Target (an Stc1 domain-containing protein from Agaricomycotina): MAELSTSPTTSSSSIELNDALFCHHGREVCSDCQFDGREDNNLVFGFDPSPRDPLNVPDYSLNKEGKYNCKKHGSDTCNLCYNWKKQISKLNKEAKKSGRKDSGSNFF

Starting binder (a nanobody, numbered sequentially along its chain): QVQLQESGGGLVQAGGSLRLSCAASGNSFLNRPLGWYRQAPGKEREFVAAISYRGYTRYADSVKGRFTISRDNAKNTVYLQMNSLKPEDTAVYYCASLSRKYWGQGTQVTVSS

A model of the two together, with the target as the first chain:
Amino acid sequence: MAELSTSPTTSSSSIELNDALFCHHGREVCSDCQFDGREDNNLVFGFDPSPRDPLNVPDYSLNKEGKYNCKKHGSDTCNLCYNWKKQISKLNKEAKKSGRKDSGSNFF
Amino acid sequence: QVQLQESGGGLVQAGGSLRLSCAASGNSFLNRPLGWYRQAPGKEREFVAAISYRGYTRYADSVKGRFTISRDNAKNTVYLQMNSLKPEDTAVYYCASLSRKYWGQGTQVTVSS
Repeated sequence: MAELSTSPTTSSSSIELNDALFCHHGREVCSDCQFDGREDNNLVFGFDPSPRDPLNVPDYSLNKEGKYNCKKHGSDTCNLCYNWKKQISKLNKEAKKSGRKDSGSNFF
Repeated sequence: QVQLQESGGGLVQAGGSLRLSCAASGNSFLNRPLGWYRQAPGKEREFVAAISYRGYTRYADSVKGRFTISRDNAKNTVYLQMNSLKPEDTAVYYCASLSRKYWGQGTQVTVSS
């Protein structure tokens, strides 16, 4: 019989910070984990797929409810530390300026 | 390697319902979103709905409130429940990765008036 964690999700190698998905190291893209959460996060926050750079992740700590508080403000829903929509919008624009293709890649 | 297999299409009267299924194999989609697109004859393929690995959804405006996308990650399967169907919904429906690199073969949905 397989032992289940407190979450029924299929991956114990990923974490969520205010609705954004990261590997257990707290990185959106991680070669060690073979992890790339950019497609899922773009979808969750209302963006088309993009060859953007990874999100900048603030320092965080696990709280007793199994959620991740930003260390600066102690909040698991902090819009200042976990400003994912703002970051994704900025990073999408930067990828476009740099001429990165968002079609024909492994993510499109 | 990834394969996407649609099922559940058919002929239905306007106002009726259908449920499409998309079974994914090849494991590269275990942590990735999947979506539905459709193409009517002579028209470009258009986005219908997408669902993230974690269950967040996005819909085209033309189907909001009528279509529901869901997924069962244990079965690696994504569903599209289509209610209140209109003749304008007639199309081949494709399951696809959001990168649009991987597509199923399509399933025909025909809505008669």

The site centered on a helical stretch of the target, where acidic Glu39 and Asp40 lay beside hydrophobic Leu43 and Val44. Around it were strand residues Ser14, Glu16 and Leu21, a loop carrying Phe47, Asp48 and Pro49, and parts of both chain ends. All structures and outcomes were computational predictions, and none was measured by experiment. Each round mutated the working design, the best binder up to that point, and the variant was compared with it.

## Round 1

R54L/R58N was disfavored by the calculation and was dropped. In CDR2, Arg54 had formed salt bridges with target Glu16 and Asp40 and hydrogen bonds to Asn41 and the Asp19 backbone, while Arg58 had paired with target Asp48. The variant gave no reliable pose. Removing positive charge from opposite this acidic surface probably hurt, although the mutations were not separated.

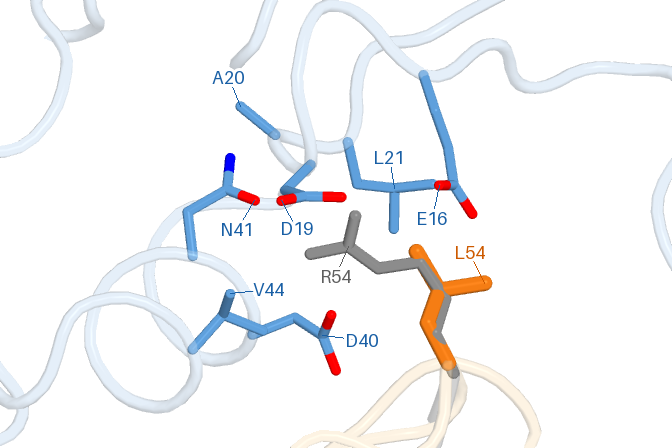
R54L on the earlier pose near target Glu16, Leu21 and Asp40, with the old side chain gray, the new one orange and target residues blue. The close-ups each come from a single predicted structure, whose polar contacts are dashed; a bond that most other predictions lack is treated as absent in the text.

## Round 2

R32H/L98M left predicted binding essentially unchanged and was not adopted. Arg32 in CDR1 had formed a salt bridge with target Glu39, and Leu98 in CDR3 had rested against target Leu43. The variant could not be placed with confidence, so it was unclear what the new side chains did.

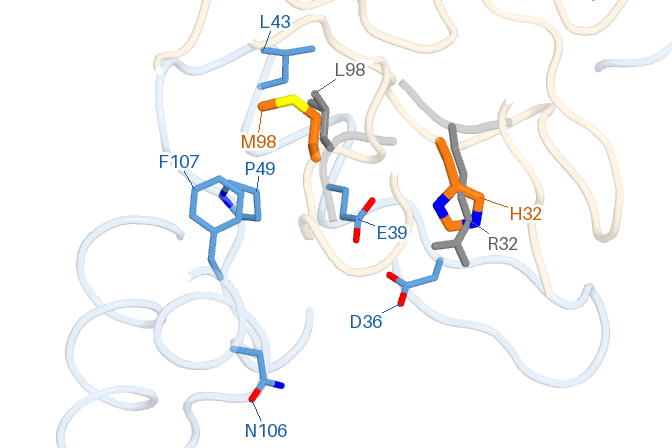
R32H and L98M with target Asp36, Glu39, Leu43 and Pro49.

## Round 3

With S52P, predicted binding was reduced, and the starting design was retained. Ser52 in CDR2 had lain against target Leu43, whereas no dependable pose emerged with proline. Its ring restricts the backbone and may have distorted the loop.

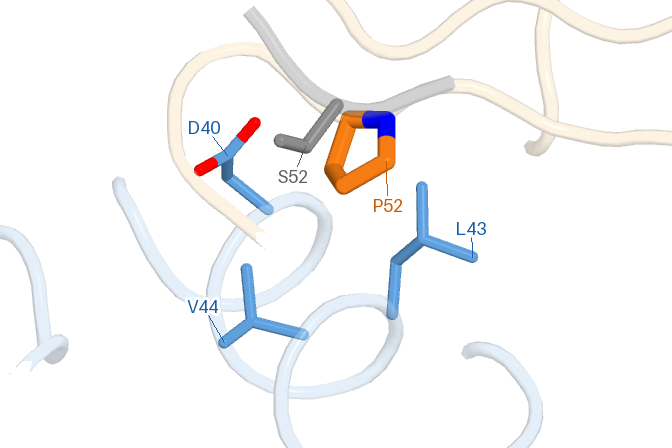
S52P on the earlier pose, beside target Asp40, Leu43 and Val44.

## Round 4

L98Y was computed to be favorable and entered the working design. Like leucine, Tyr98 packed against target Leu43, but it also reached Pro49 and hydrogen-bonded to the Phe47 backbone. The pose shifted, and binder Arg58 lost contact with target Leu43. A ring tipped with a hydroxyl apparently suited this nonpolar patch and its accessible backbone.

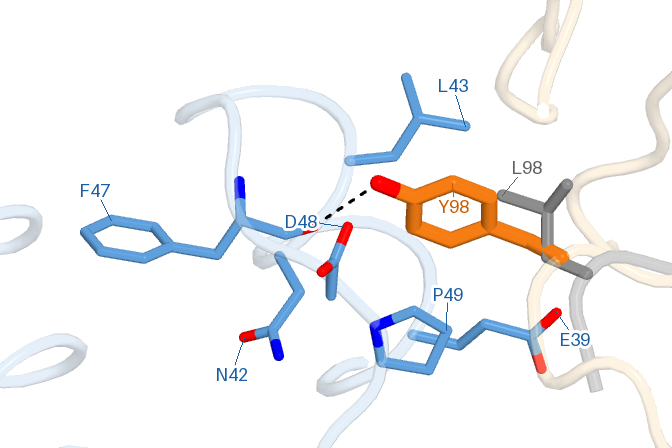
L98Y with target Leu43, Phe47 and Pro49.

## Round 5

Y98T was strongly disfavored by the calculation, so Tyr98 stayed. No credible pose was found. Threonine also carries a hydroxyl, but was probably too short to span target Leu43 and Pro49 or reach the Phe47 backbone as tyrosine had.

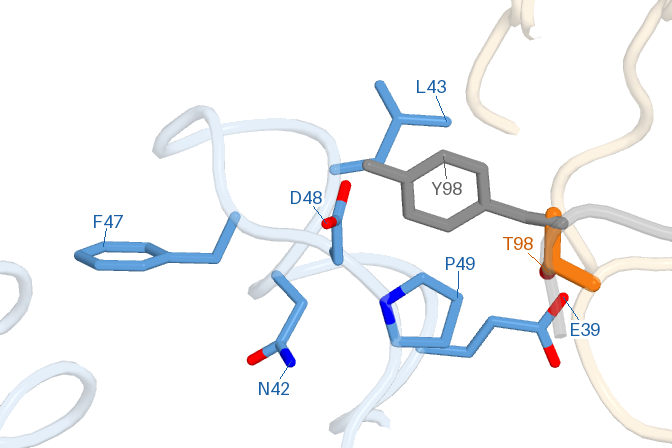
Y98T on the earlier pose, facing target Leu43, Phe47 and Pro49.

## Round 6

R100N made no appreciable difference to predicted binding and was not kept. The pose moved, but neither side chain at this CDR3 position touched the target consistently, which suggested that its charge mattered little.

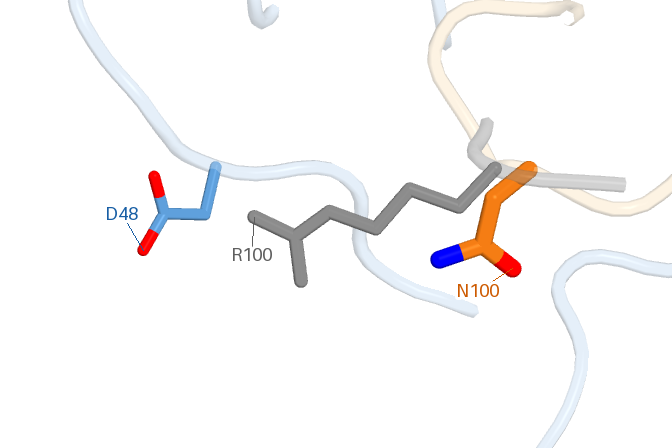
R100N with target Asp48.

## Round 7

P33K made the nanobody much less likely to bind, by the model, and was discarded. Pro33 in CDR1 had sat against target Glu39, Asp40 and Leu43, and the variant had no well-defined pose. Although lysine complements acids in charge, this position seemed to need the compact shape or rigidity of proline.

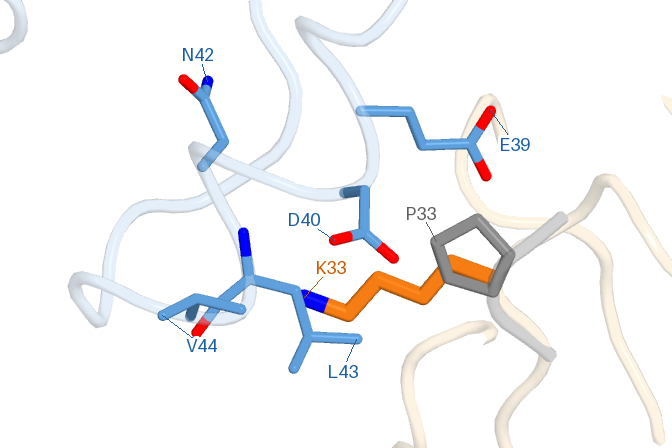
P33K on the earlier pose, beside target Glu39, Asp40 and Leu43.

## Round 8

S99L was expected to hurt binding and was set aside. Ser99 in CDR3 had contacted target Glu39, and leucine touched both Glu39 and Pro49. The pose shifted, bringing binder Tyr53 against target Thr10. The added contacts did not explain the decline, although a bulky nonpolar group may have been a poor neighbor for the glutamate.

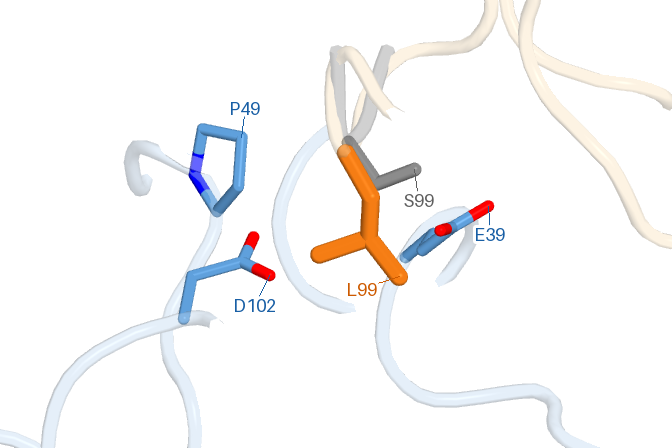
S99L with target Glu39, Pro49 and Asp102, the old binder laid onto the new pose.

## Round 9

N31F improved predicted binding and was carried forward. Asn31 in CDR1 had made no consistent contact, whereas Phe31 packed against target Ser14 and Phe35. The aromatic ring probably buried surface that the smaller, polar asparagine had left unused.

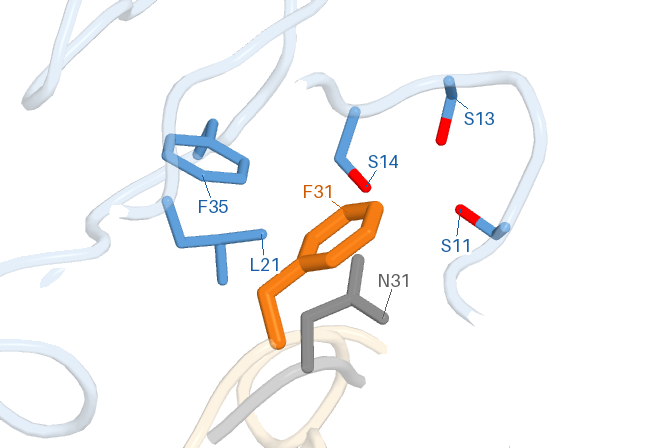
N31F with target Ser14, Leu21 and Phe35, the old binder laid onto the new pose.

## Round 10

F31V/R54K was computed to be unfavorable and was not retained. Val31 no longer reached target Ser14 or Phe35. Lys54 kept the salt bridge to target Glu16 but lost the arginine's contacts with Asp19, Leu21, Asp40 and Asn41. The pose shifted, exchanging several other contacts. Either the missing ring or the missing guanidinium group, which offers more hydrogen bonds than an amine, could have been responsible.

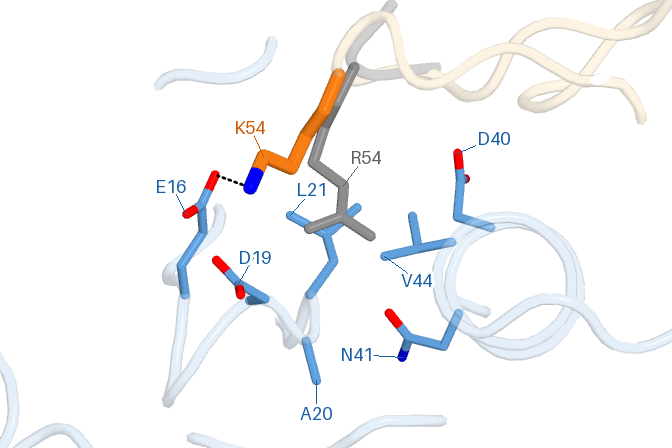
R54K with target Glu16, Asp19, Leu21, Asp40 and Asn41.

## Round 11

L30K/Y56H was favored by the calculation and joined the working design. Leu30 in CDR1 had lacked a stable contact, and lysine only grazed target Ser13. His56 in CDR2 lay against target Val44 as tyrosine had, and binder Arg54 now touched Val44 as well. These modest changes did not clearly explain the gain or assign it to either mutation.

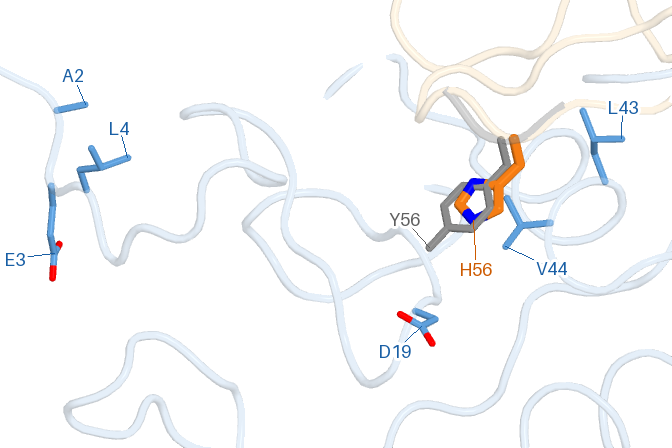
Y56H with target Asp19, Leu43 and Val44.

## Round 12

S28A/S99D was expected to help binding and was incorporated. Ser28 in CDR1 had only brushed target Phe108, whereas nonpolar Ala28 packed against it. Asp99 remained against target Glu39, an unpromising pairing of like charges, and lost the backbone hydrogen bond that Ser99 had by then formed. Binder Arg32, Ser52 and Arg54 lost interactions with target Glu39, Leu43 and Val44, respectively. The alanine contact offered a plausible explanation, but neither mutation was tested alone.

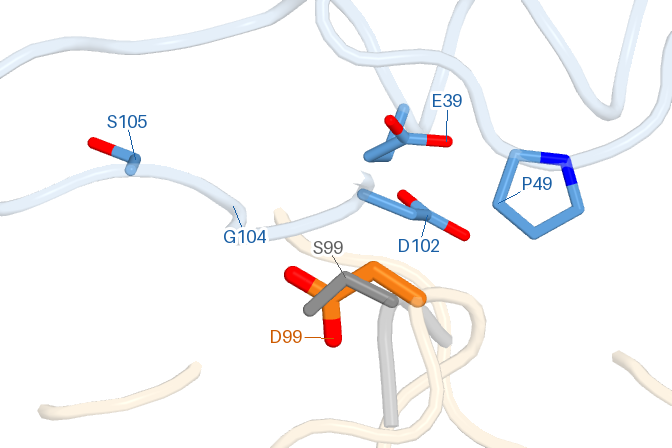
S99D with target Glu39, Pro49 and Asp102.

## Round 13

Y53F was computed to be about neutral, and tyrosine was kept. The hydrogen bond from this CDR2 position to target Asp40 used the binder backbone and persisted with phenylalanine. The tyrosine hydroxyl therefore appeared dispensable.

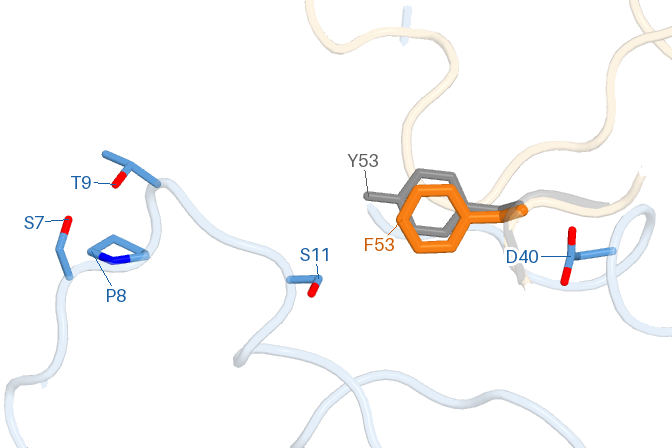
Y53F with target Ser7, Pro8, Thr9 and Asp40.

## Round 14

Y53R reduced predicted binding and was not taken forward. Arg53 kept the backbone hydrogen bond and added packing against target Leu21 and Asp40, but the pose shifted. Binder Val2 and Phe29 left target Phe108, and binder Phe31 traded target Ser14 for Phe108. The new contacts, including a restored salt bridge from binder Arg32 to target Glu39, apparently did not compensate.

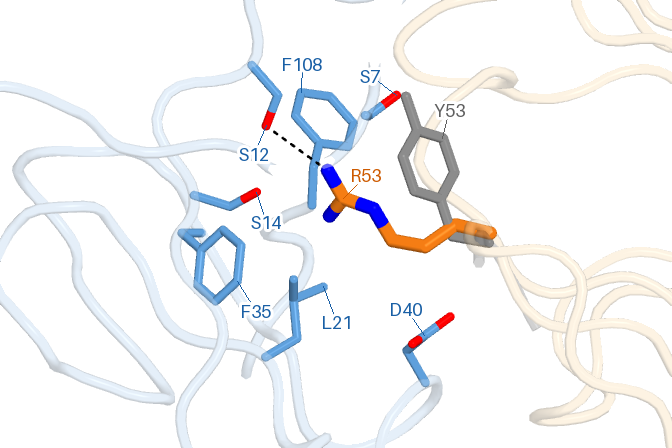
Y53R with target Ser14, Leu21, Phe35, Asp40 and Phe108.

## Round 15

After R58K, predicted binding was much the same, and arginine stayed. Lysine preserved the salt bridge to target Asp48 and also touched Leu43. Elsewhere, binder Ser52 and Arg54 regained target Leu43 and Val44, while binder Phe29 left target Phe108. Either positive side chain seemed adequate here.

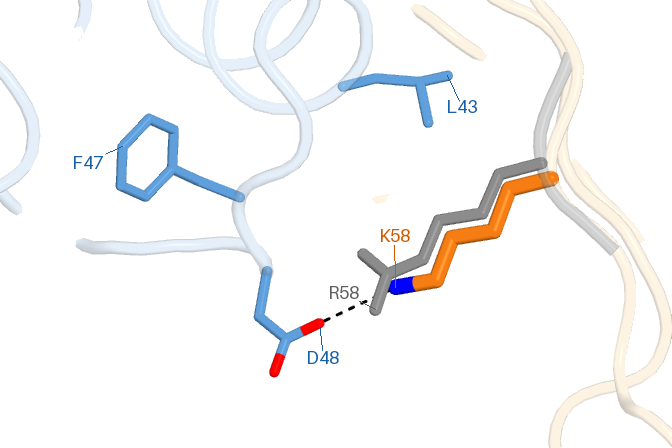
R58K with target Leu43, Phe47 and Asp48.

## Round 16

Y53Q was computed to be highly unfavorable and was rejected. The backbone hydrogen bond to target Asp40 survived, yet binder Val2, Ala28 and Phe29 all lost contact with target Phe108. The tyrosine ring may have supported that packing indirectly, in a way flexible glutamine could not.

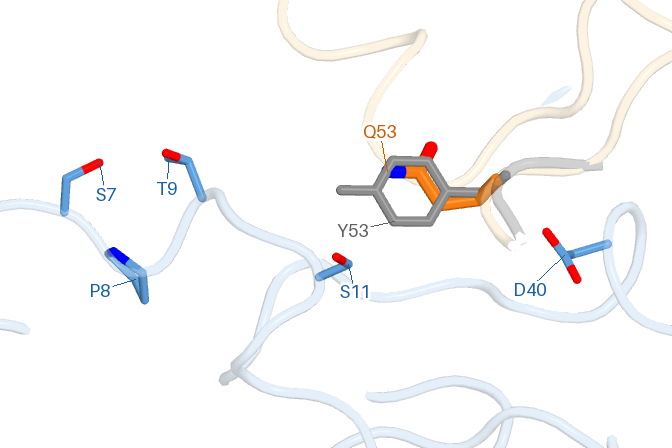
Y53Q with target Ser7, Pro8, Thr9 and Asp40.

## Round 17

The S52G variant was less likely to bind, by the model, so serine remained. Ser52 had lightly touched target Asp40, Leu43 and Val44, and glycine no longer reached Val44. The pose shifted, the charge of binder Asp99 approached that of target Glu39, and binder Val2, Ala28 and Phe29 left target Phe108. Together with S52P, this suggested that serine maintained a loop shape that neither a looser nor a stiffer backbone reproduced.

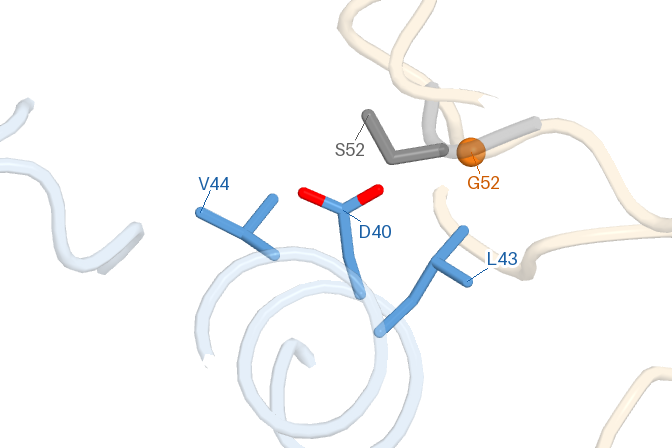
S52G with target Asp40, Leu43 and Val44.

## Round 18

Y53H was disfavored by the calculation and was not adopted. The backbone hydrogen bond to target Asp40 again held, but binder Val2 and Phe29 lost target Phe108, and binder Phe31 lost target Leu21. Since only phenylalanine had matched tyrosine, the position appeared to prefer a larger, less polar ring than histidine's.

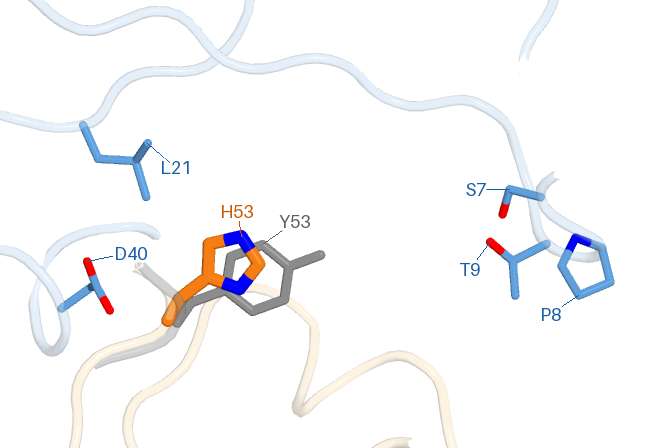
Y53H with target Pro8, Thr9, Leu21 and Asp40.

## Resulting design and target preferences

The best design was the one reached in round 12, carrying S28A/L30K/N31F/Y56H/L98Y/S99D. Its predicted binding was greatly improved over the start, and its interface was modelled with confidence.

Final sequence: QVQLQESGGGLVQAGGSLRLSCAASGNAFKFRPLGWYRQAPGKEREFVAAISYRGHTRYADSVKGRFTISRDNAKNTVYLQMNSLKPEDTAVYYCASYDRKYWGQGTQVTVSS

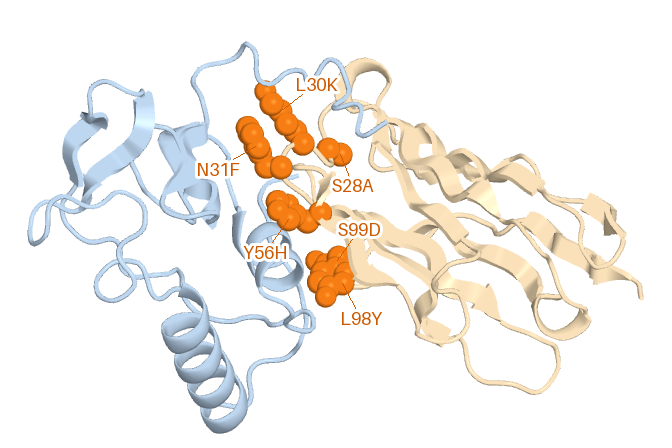
The whole final complex, with the target pale blue, the binder pale orange and side chains that differ from the start as orange spheres.

The predictions favored aromatic side chains on the target's nonpolar patches. The clearest cases were binder Tyr98, against target Leu43, Pro49 and the Phe47 backbone, and binder Phe31, against target Ser14, Leu21 and Phe35. Binder Val2, Ala28, Phe29, Arg32 and Tyr102 gathered around target Phe108, and several disfavored variants lost part of this packing. Binder His56 covered target Val44, although its benefit, like those of Ala28, Lys30 and Asp99, was never isolated.

In the predictions, acidic target residues were best met by arginine at binder position 54, facing Glu16, and by arginine or lysine at 58, facing Asp48. Near target Asp40, the calculations favored proline at binder position 33, serine at 52 and tyrosine or phenylalanine at 53. They argued against removing the charges at 54 and 58 together, and against threonine at 98, leucine at 99, proline or glycine at 52, and glutamine or histidine at 53. Positive charge introduced at 33 or 53 was also disfavored, despite the acids nearby.